# Nanobody design against a Mesorhizobium VapC toxin

Target, a type II toxin-antitoxin system VapC family toxin from Mesorhizobium sp.: MTHSFPTITVETVAEVYVLSRGRGRFLSMGQAICALRKLMPACNATDHELEEILAAACVIHSVPVTFDAKTADGAWLH

Starting nanobody, numbered sequentially rather than by an antibody scheme: QVQLVESGGGSVQAGGSLRLSCAASGQTDSIFAMGWFRQAPGKEREGVAALYVHTGNTYYADSVKGRFTVSLDNAKNTVYLQMNSLKPEDTALYYCAAYDVFKGGLTYNPSPNYWGQGTQVTVSA

Predicted complex (target, then binder):
């Protein structure tokens, strides 16, 4: 353990994603959830939890978002 | 890709001060943290200080707390390390490092994705 740097959190990853991908366009919630799972494979948050985290980041940073995430059977997540 | 360029290294006497700079260029919009590492000859590279870009939260190795300050300028692509009350044991090659969210495979204890060339700091007794 030669480093005392802080760990990254799923909230930090979500914030960076929203700020990077939300510039000048609507952010897709479905794409964002999929992206977070690929970016942070160790994350065990549910899709609902990820949506809440991403939506909060979008509100904080004034990024417009389309709530287009669906469950496996095609129902809207929220 | 991101390029990191350090400057500001040099030689000082114990008790002196130096300020290191690291300019980031390229595709920097996914950088979530920047920091400083150092490596003395024959030793492992160690973390010195880091800053989360979006919150401004800072972290320091115990050996430098109270003496070193990491900061980010208004452009948010240049990180500084103010080193005060320098000691001979601070002598090392200092590296700027950056963490990129889109390099994938993130663990909760990620490693830096980009490194600078290093700038030498030498502190004489």
């Amino acid at each position: 353990m030669t480093h005392s740097f802080p760990t990254i959190t799923v909230e930090t990853v979500a914030e960076v994603y929203v700020l990077s991908r939300g510039r000048g366009r609507f952010l897709s919630m479905g794409q964002a959830i999929c992206a977070l799972r690929k970016l942070m494979p160790a994350c065990n948050a549910t899709d609902h939890e990820l949506e809440e985290i991403l939506a909060a980041a979008c509100v904080i940073h004034s990024v417009p978002v389309t709530f287009d995430a669906k469950t496996a059977d095609g129902a809207w997540l929220h | 890709q991101v390029q990191l360029v350090e400057s500001g290294g040099g030689s000082v006497q114990a008790g002196g001060s130096l300020r290191l700079s690291c300019a980031a260029s390229g595709q920097t919009d996914s950088i979530f943290a920047m920091g400083w590492f150092r490596q003395a000859p024959g030793k492992e590279r160690e973390g010195v200080a880091a800053l989360y870009v979006h919150t401004g939260n800072t972290y320091y190795a115990d050996s430098v707390k109270g003496r070193f300050t990491v900061s980010l300028d208004n452009a948010k692509n240049t990180v500084y390390l103010q080193m005060n009350s320098l000691k001979p044991e601070d002598t090392a090659l200092y590296y700027c490092a950056a963490y990129d969210v889109f390099k994938g495979g993130l663990t909760y204890n990620p490693s830096p994705n980009y490194w600078g060339q290093g700038t030498q700091v030498t502190v004489s007794a």

All structures and effects on binding here are computed predictions, not measurements.

Round 1. V101A+G105A alters the binder's CDR3. The parent, meaning the best design so far, is the starting nanobody, whose placement is too uncertain to assign contacts. According to the prediction, the variant binds the target worse than the parent. It is not reliably placed either, so the cause is unclear.

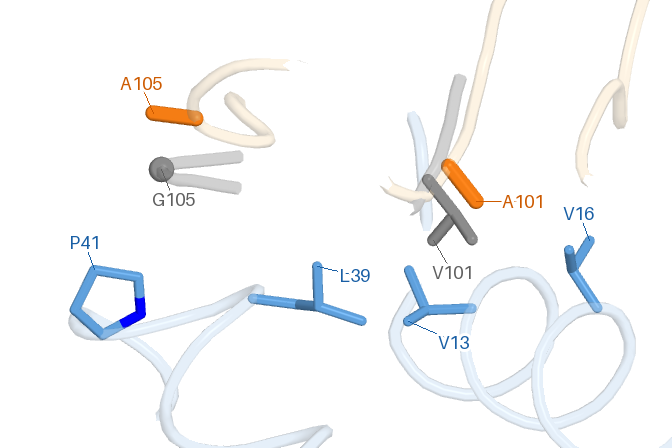
V101A+G105A with target V13, V16, L39 and P41; in close-ups, old side chains are gray, new ones orange and target residues blue. Here and below, any dashes link polar atoms that lie close in one sampled model; the text goes by what most predictions agree on, which may be fewer bonds.

Round 2. Here S30T+Y59G is examined, changing CDR1 and CDR2 residues with no known contacts. Predicted binding is essentially unaffected. The position on the target stays unresolved, so losing the aromatic ring reveals little.

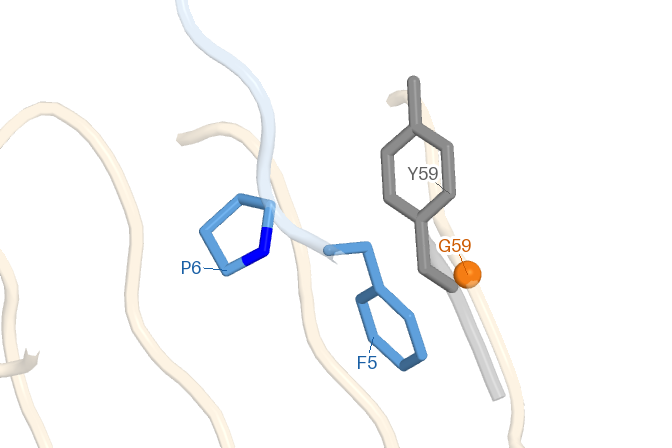
Y59G with target F5 and P6.

Round 3. Y52D+V101F+T107N+Y108F puts an acid in CDR2 and changes three CDR3 residues, all without assigned partners. This form is expected to grip the target less tightly. It finds no dependable binding mode, and no single replacement can be blamed.

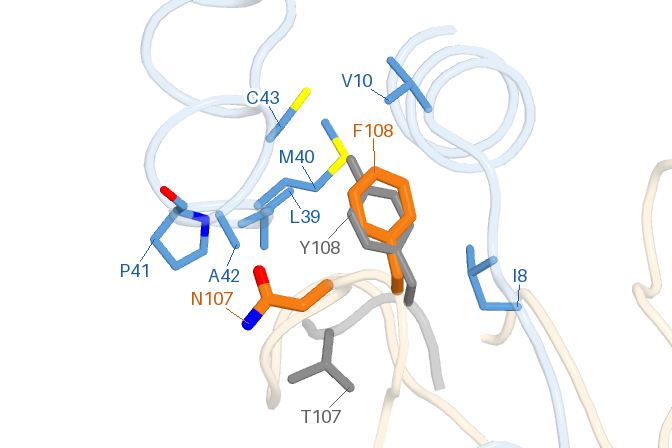
Y108F+T107N with target I8, V10 and L39 to C43.

Round 4. D29G+F102W removes a CDR1 charge and enlarges a CDR3 ring, neither with established contacts. According to the prediction, the variant binds worse than the parent. Its placement is also uncertain, leaving the decline unexplained.

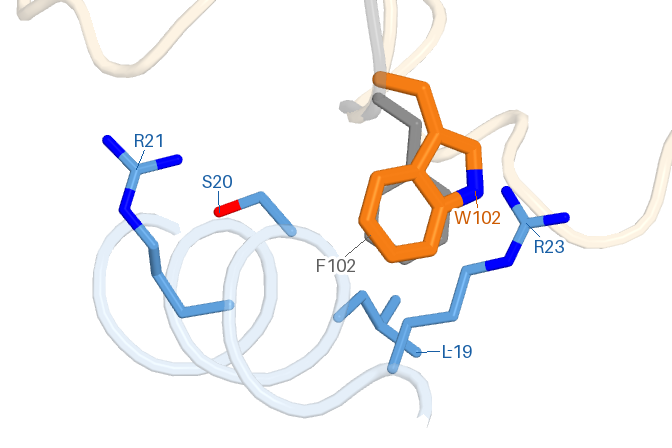
F102W with target L19, S20, R21 and R23, the old binder superposed on the new pose.

Round 5. Here Y52K+L106G is examined, replacing bulky CDR2 and CDR3 residues that have no defined partners. Predicted binding is enhanced, and the variant becomes the parent. A credible complex emerges: binder K52 hydrogen-bonds to the backbone of target T7, while binder G106 grazes target L39 and P41. Lysine may anchor the target's N-terminal loop and glycine may let CDR3 settle, but their contributions cannot be separated.

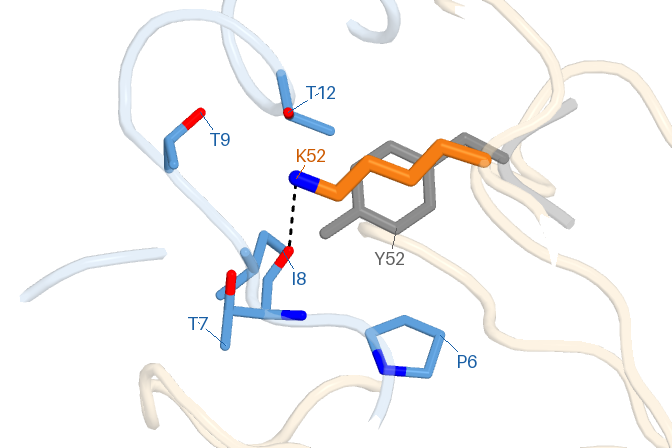
Y52K with target P6, T7, I8, T9 and T12.

Round 6. In Y59F+T107S, binder Y59 starts against target F5 and P6, and binder T107 just reaches target I8. This form is modelled to grip about as tightly, so the parent stays. F59 keeps both partners and adds target S4, while S107 still brushes I8. The tyrosine's hydroxyl and the threonine's methyl both appear dispensable.

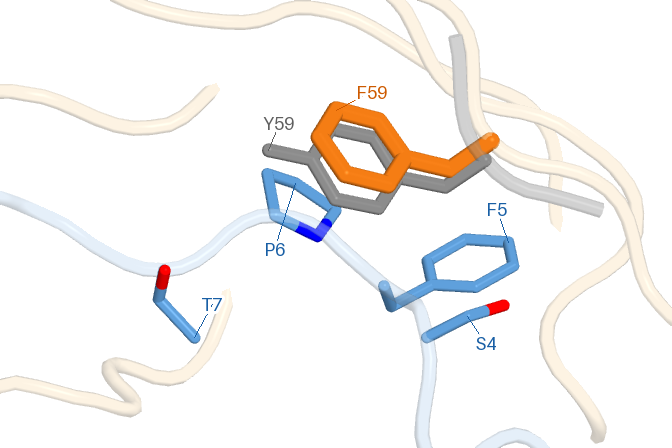
Y59F with target S4, F5, P6 and T7.

Round 7. D29S+G106Y changes binder D29, which forms a salt bridge with target R23, and binder G106, lightly touching target L39 and P41. According to the prediction, the variant binds worse than the parent. The complex becomes uncertain. Serine cannot supply the charge, and tyrosine may crowd CDR3; either could be responsible.

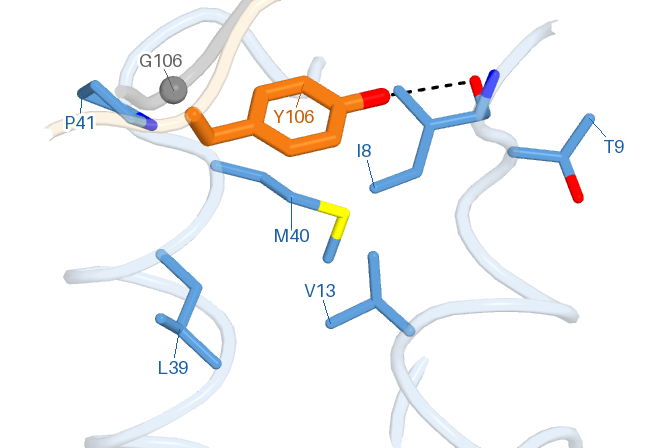
G106Y with target I8, T9, V13, L39, M40 and P41.

Round 8. Here A50M+F102Q is examined. Binder A50 rests on target F5 and P6, and binder F102 lies against the helical target residues Y17, S20, R21 and L39. Predicted binding is sharply diminished, and no reliable placement remains. Methionine may overfill a snug site, while polar glutamine probably substitutes poorly for a broad, nonpolar ring.

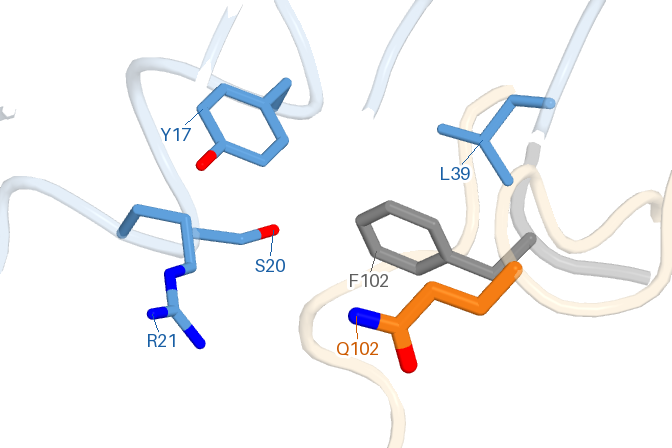
F102Q with target Y17, S20, R21 and L39.

Round 9. D29E+A50G lengthens the binder acid paired with target R23 and removes the methyl facing target F5 and P6. This form is expected to grip less tightly. Its position becomes doubtful even though the charge is kept. The salt bridge may need aspartate's shorter reach, or position 50 may need alanine's exact size.

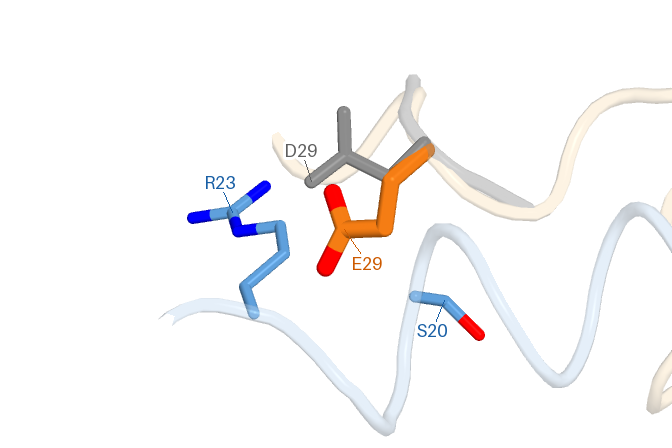
D29E with target S20 and R23.

Round 10. S30T+G106Y+T107G+N109G changes marginal contacts: binder S30 with target V16, G106 with target L39 and P41, T107 with target I8, and N109 with target T7. According to the prediction, the variant binds far worse than the parent. It has no trustworthy pose. Tyrosine at 106 again accompanies a decline, though the new glycines could also loosen CDR3.

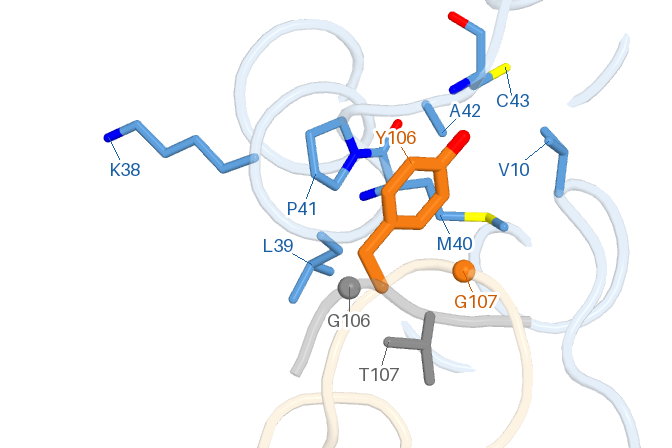
G106Y+T107G with target V10 and K38 to C43, the variant superposed on the earlier design's pose.

Round 11. Here H54V+V101A is examined. Binder H54 leans on target E15 and L19, and binder V101 on target V13 and V16. Predicted binding is enhanced, and this becomes the parent. V54 keeps the same partners, A101 retains only V16, and binder F102 trades target S20 for V16. Smaller side chains may let the loops sit closer to the helix. V101A was also in the weaker round 1 variant, so its effect may depend on context, or H54V may supply the gain.

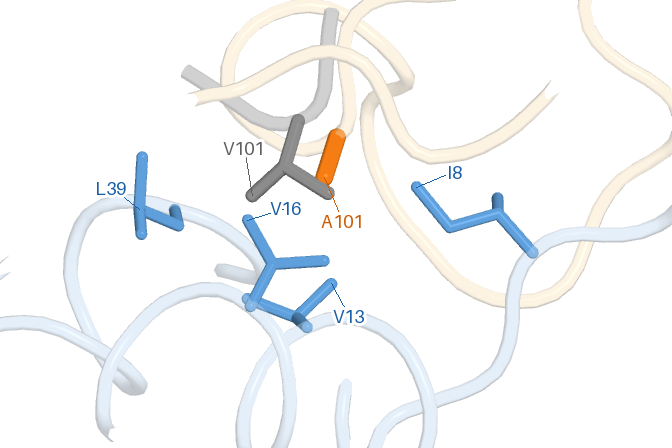
V101A with target I8, V13, V16 and L39.

Round 12. A101P+Y108W changes binder A101, against target V16, and binder Y108, whose backbone hydrogen-bonds to that of target I8. This form is modelled to grip far less tightly. The defined pose disappears. Proline restricts the backbone and may distort CDR3, though tryptophan's bulk could also interfere.

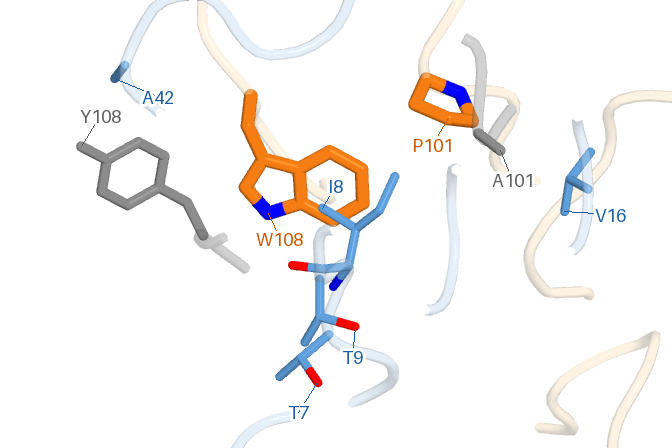
Y108W+A101P with target T7, I8, T9, V16 and A42, the variant superposed on the earlier design's pose.

Round 13. G104L+G106N replaces binder G104, which has no consistent partner, and G106, which skims target I8, L39 and M40. According to the prediction, the variant binds far worse than the parent. It cannot be placed reliably. Position 106 may lack room for a side chain or need glycine's flexibility, but leucine at 104 could contribute.

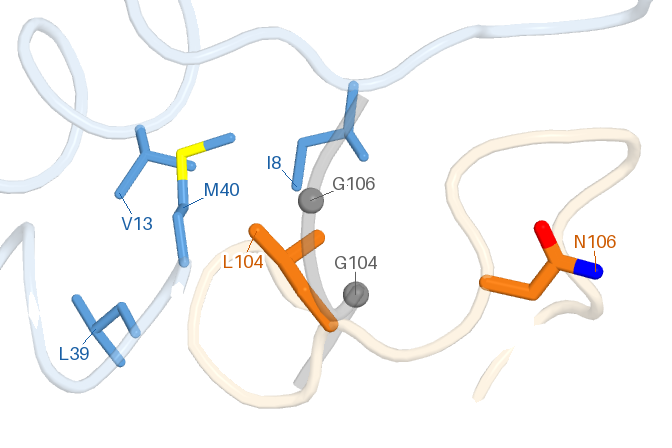
G106N+G104L with target I8, V13, L39 and M40, the variant superposed on the earlier design's pose.

Round 14. Here A101P+Y108I is examined, again changing the binder's contact with target V16 and the residue backbone-bonded to target I8. Predicted binding is greatly diminished, and the pose is unresolved. Proline is the common suspect with round 12, although both variants also lose Y108.

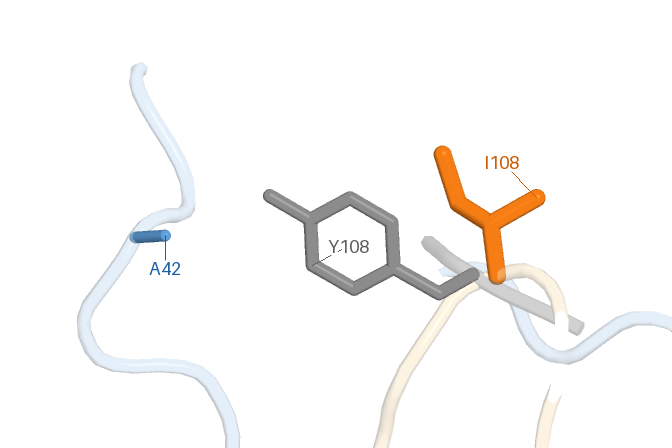
Y108I with target A42, the variant superposed on the earlier design's pose.

Round 15. Y99W+G104N alters binder Y99, which sits on target P6, and G104, which makes no lasting contact. This form is expected to grip more tightly and becomes the parent. W99 reaches target F5 as well as P6, while N104 still has no regular partner. The larger ring plausibly covers this nonpolar patch better, though asparagine may help indirectly.

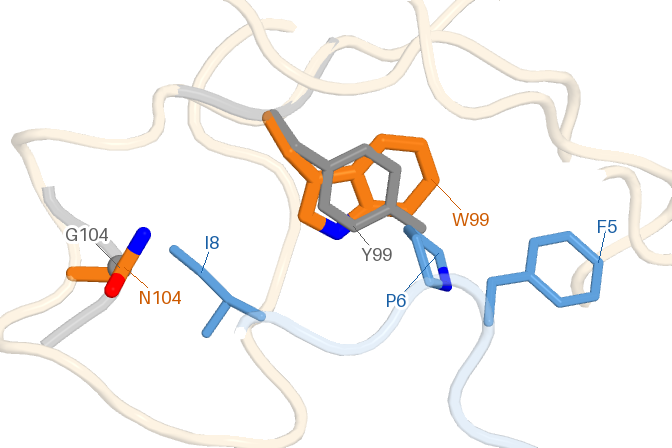
Y99W+G104N with target F5, P6 and I8.

Round 16. T55S+Y59F+G105A+S111K spans CDR2 and CDR3. Binder T55 grazes target E15, Y59 lies on target F5, G105 brushes target L39, M40 and P41, and S111 has no stable partner. According to the prediction, the variant binds better, and it becomes the parent. F59 covers target F5 and P6, A105 nestles against target V13 and L39, and neither S55 nor K111 makes steady contact. Binder K52 gains a hydrogen bond to target T12, while binder Y108 loses its packing against target T7 and its backbone bond to I8. Added nonpolar contact may explain the gain, but no replacement is isolated, and Y59F and G105A each appeared earlier in variants that did not improve.

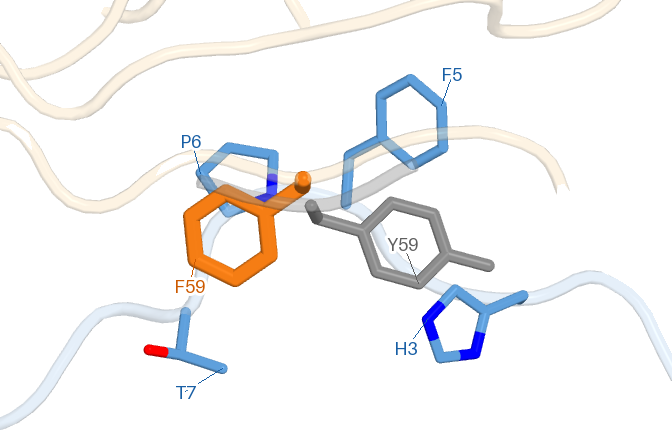
Y59F with target H3, F5, P6 and T7.

The round 16 design is the best overall. It carries Y52K+H54V+T55S+Y59F+Y99W+V101A+G104N+G105A+L106G+S111K and is predicted to bind far better than the start, with moderate confidence in its interface.

Final sequence: QVQLVESGGGSVQAGGSLRLSCAASGQTDSIFAMGWFRQAPGKEREGVAALKVVSGNTFYADSVKGRFTVSLDNAKNTVYLQMNSLKPEDTALYYCAAWDAFKNAGTYNPKPNYWGQGTQVTVSA

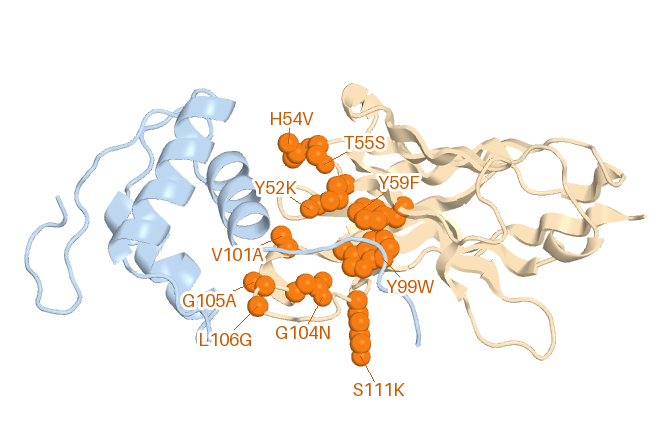
The final complex, with the target pale blue, the binder pale orange and side chains that differ from the start as orange spheres.

The predictions favor a binder that covers two largely nonpolar areas. On the target's N-terminal loop, F5, P6 and I8 are met by the binder's aromatic F32, F59 and W99 and compact A33, A50 and P110. On the helical surface, target V13, V16, Y17 and L39 suit phenylalanine at binder position 102, with alanines at 101 and 105, while binder V54 covers target E15 and L19. The favored polar anchors are binder K52, hydrogen-bonded to the target's T7 backbone and T12, and binder D29, paired with target R23.

The predictions also favor glycine at binder position 106. They argue against proline at 101, leucine at 104, resizing A50, and replacing D29, F102 or Y108. Each of these was tried only alongside other replacements, so the individual cautions remain inferences.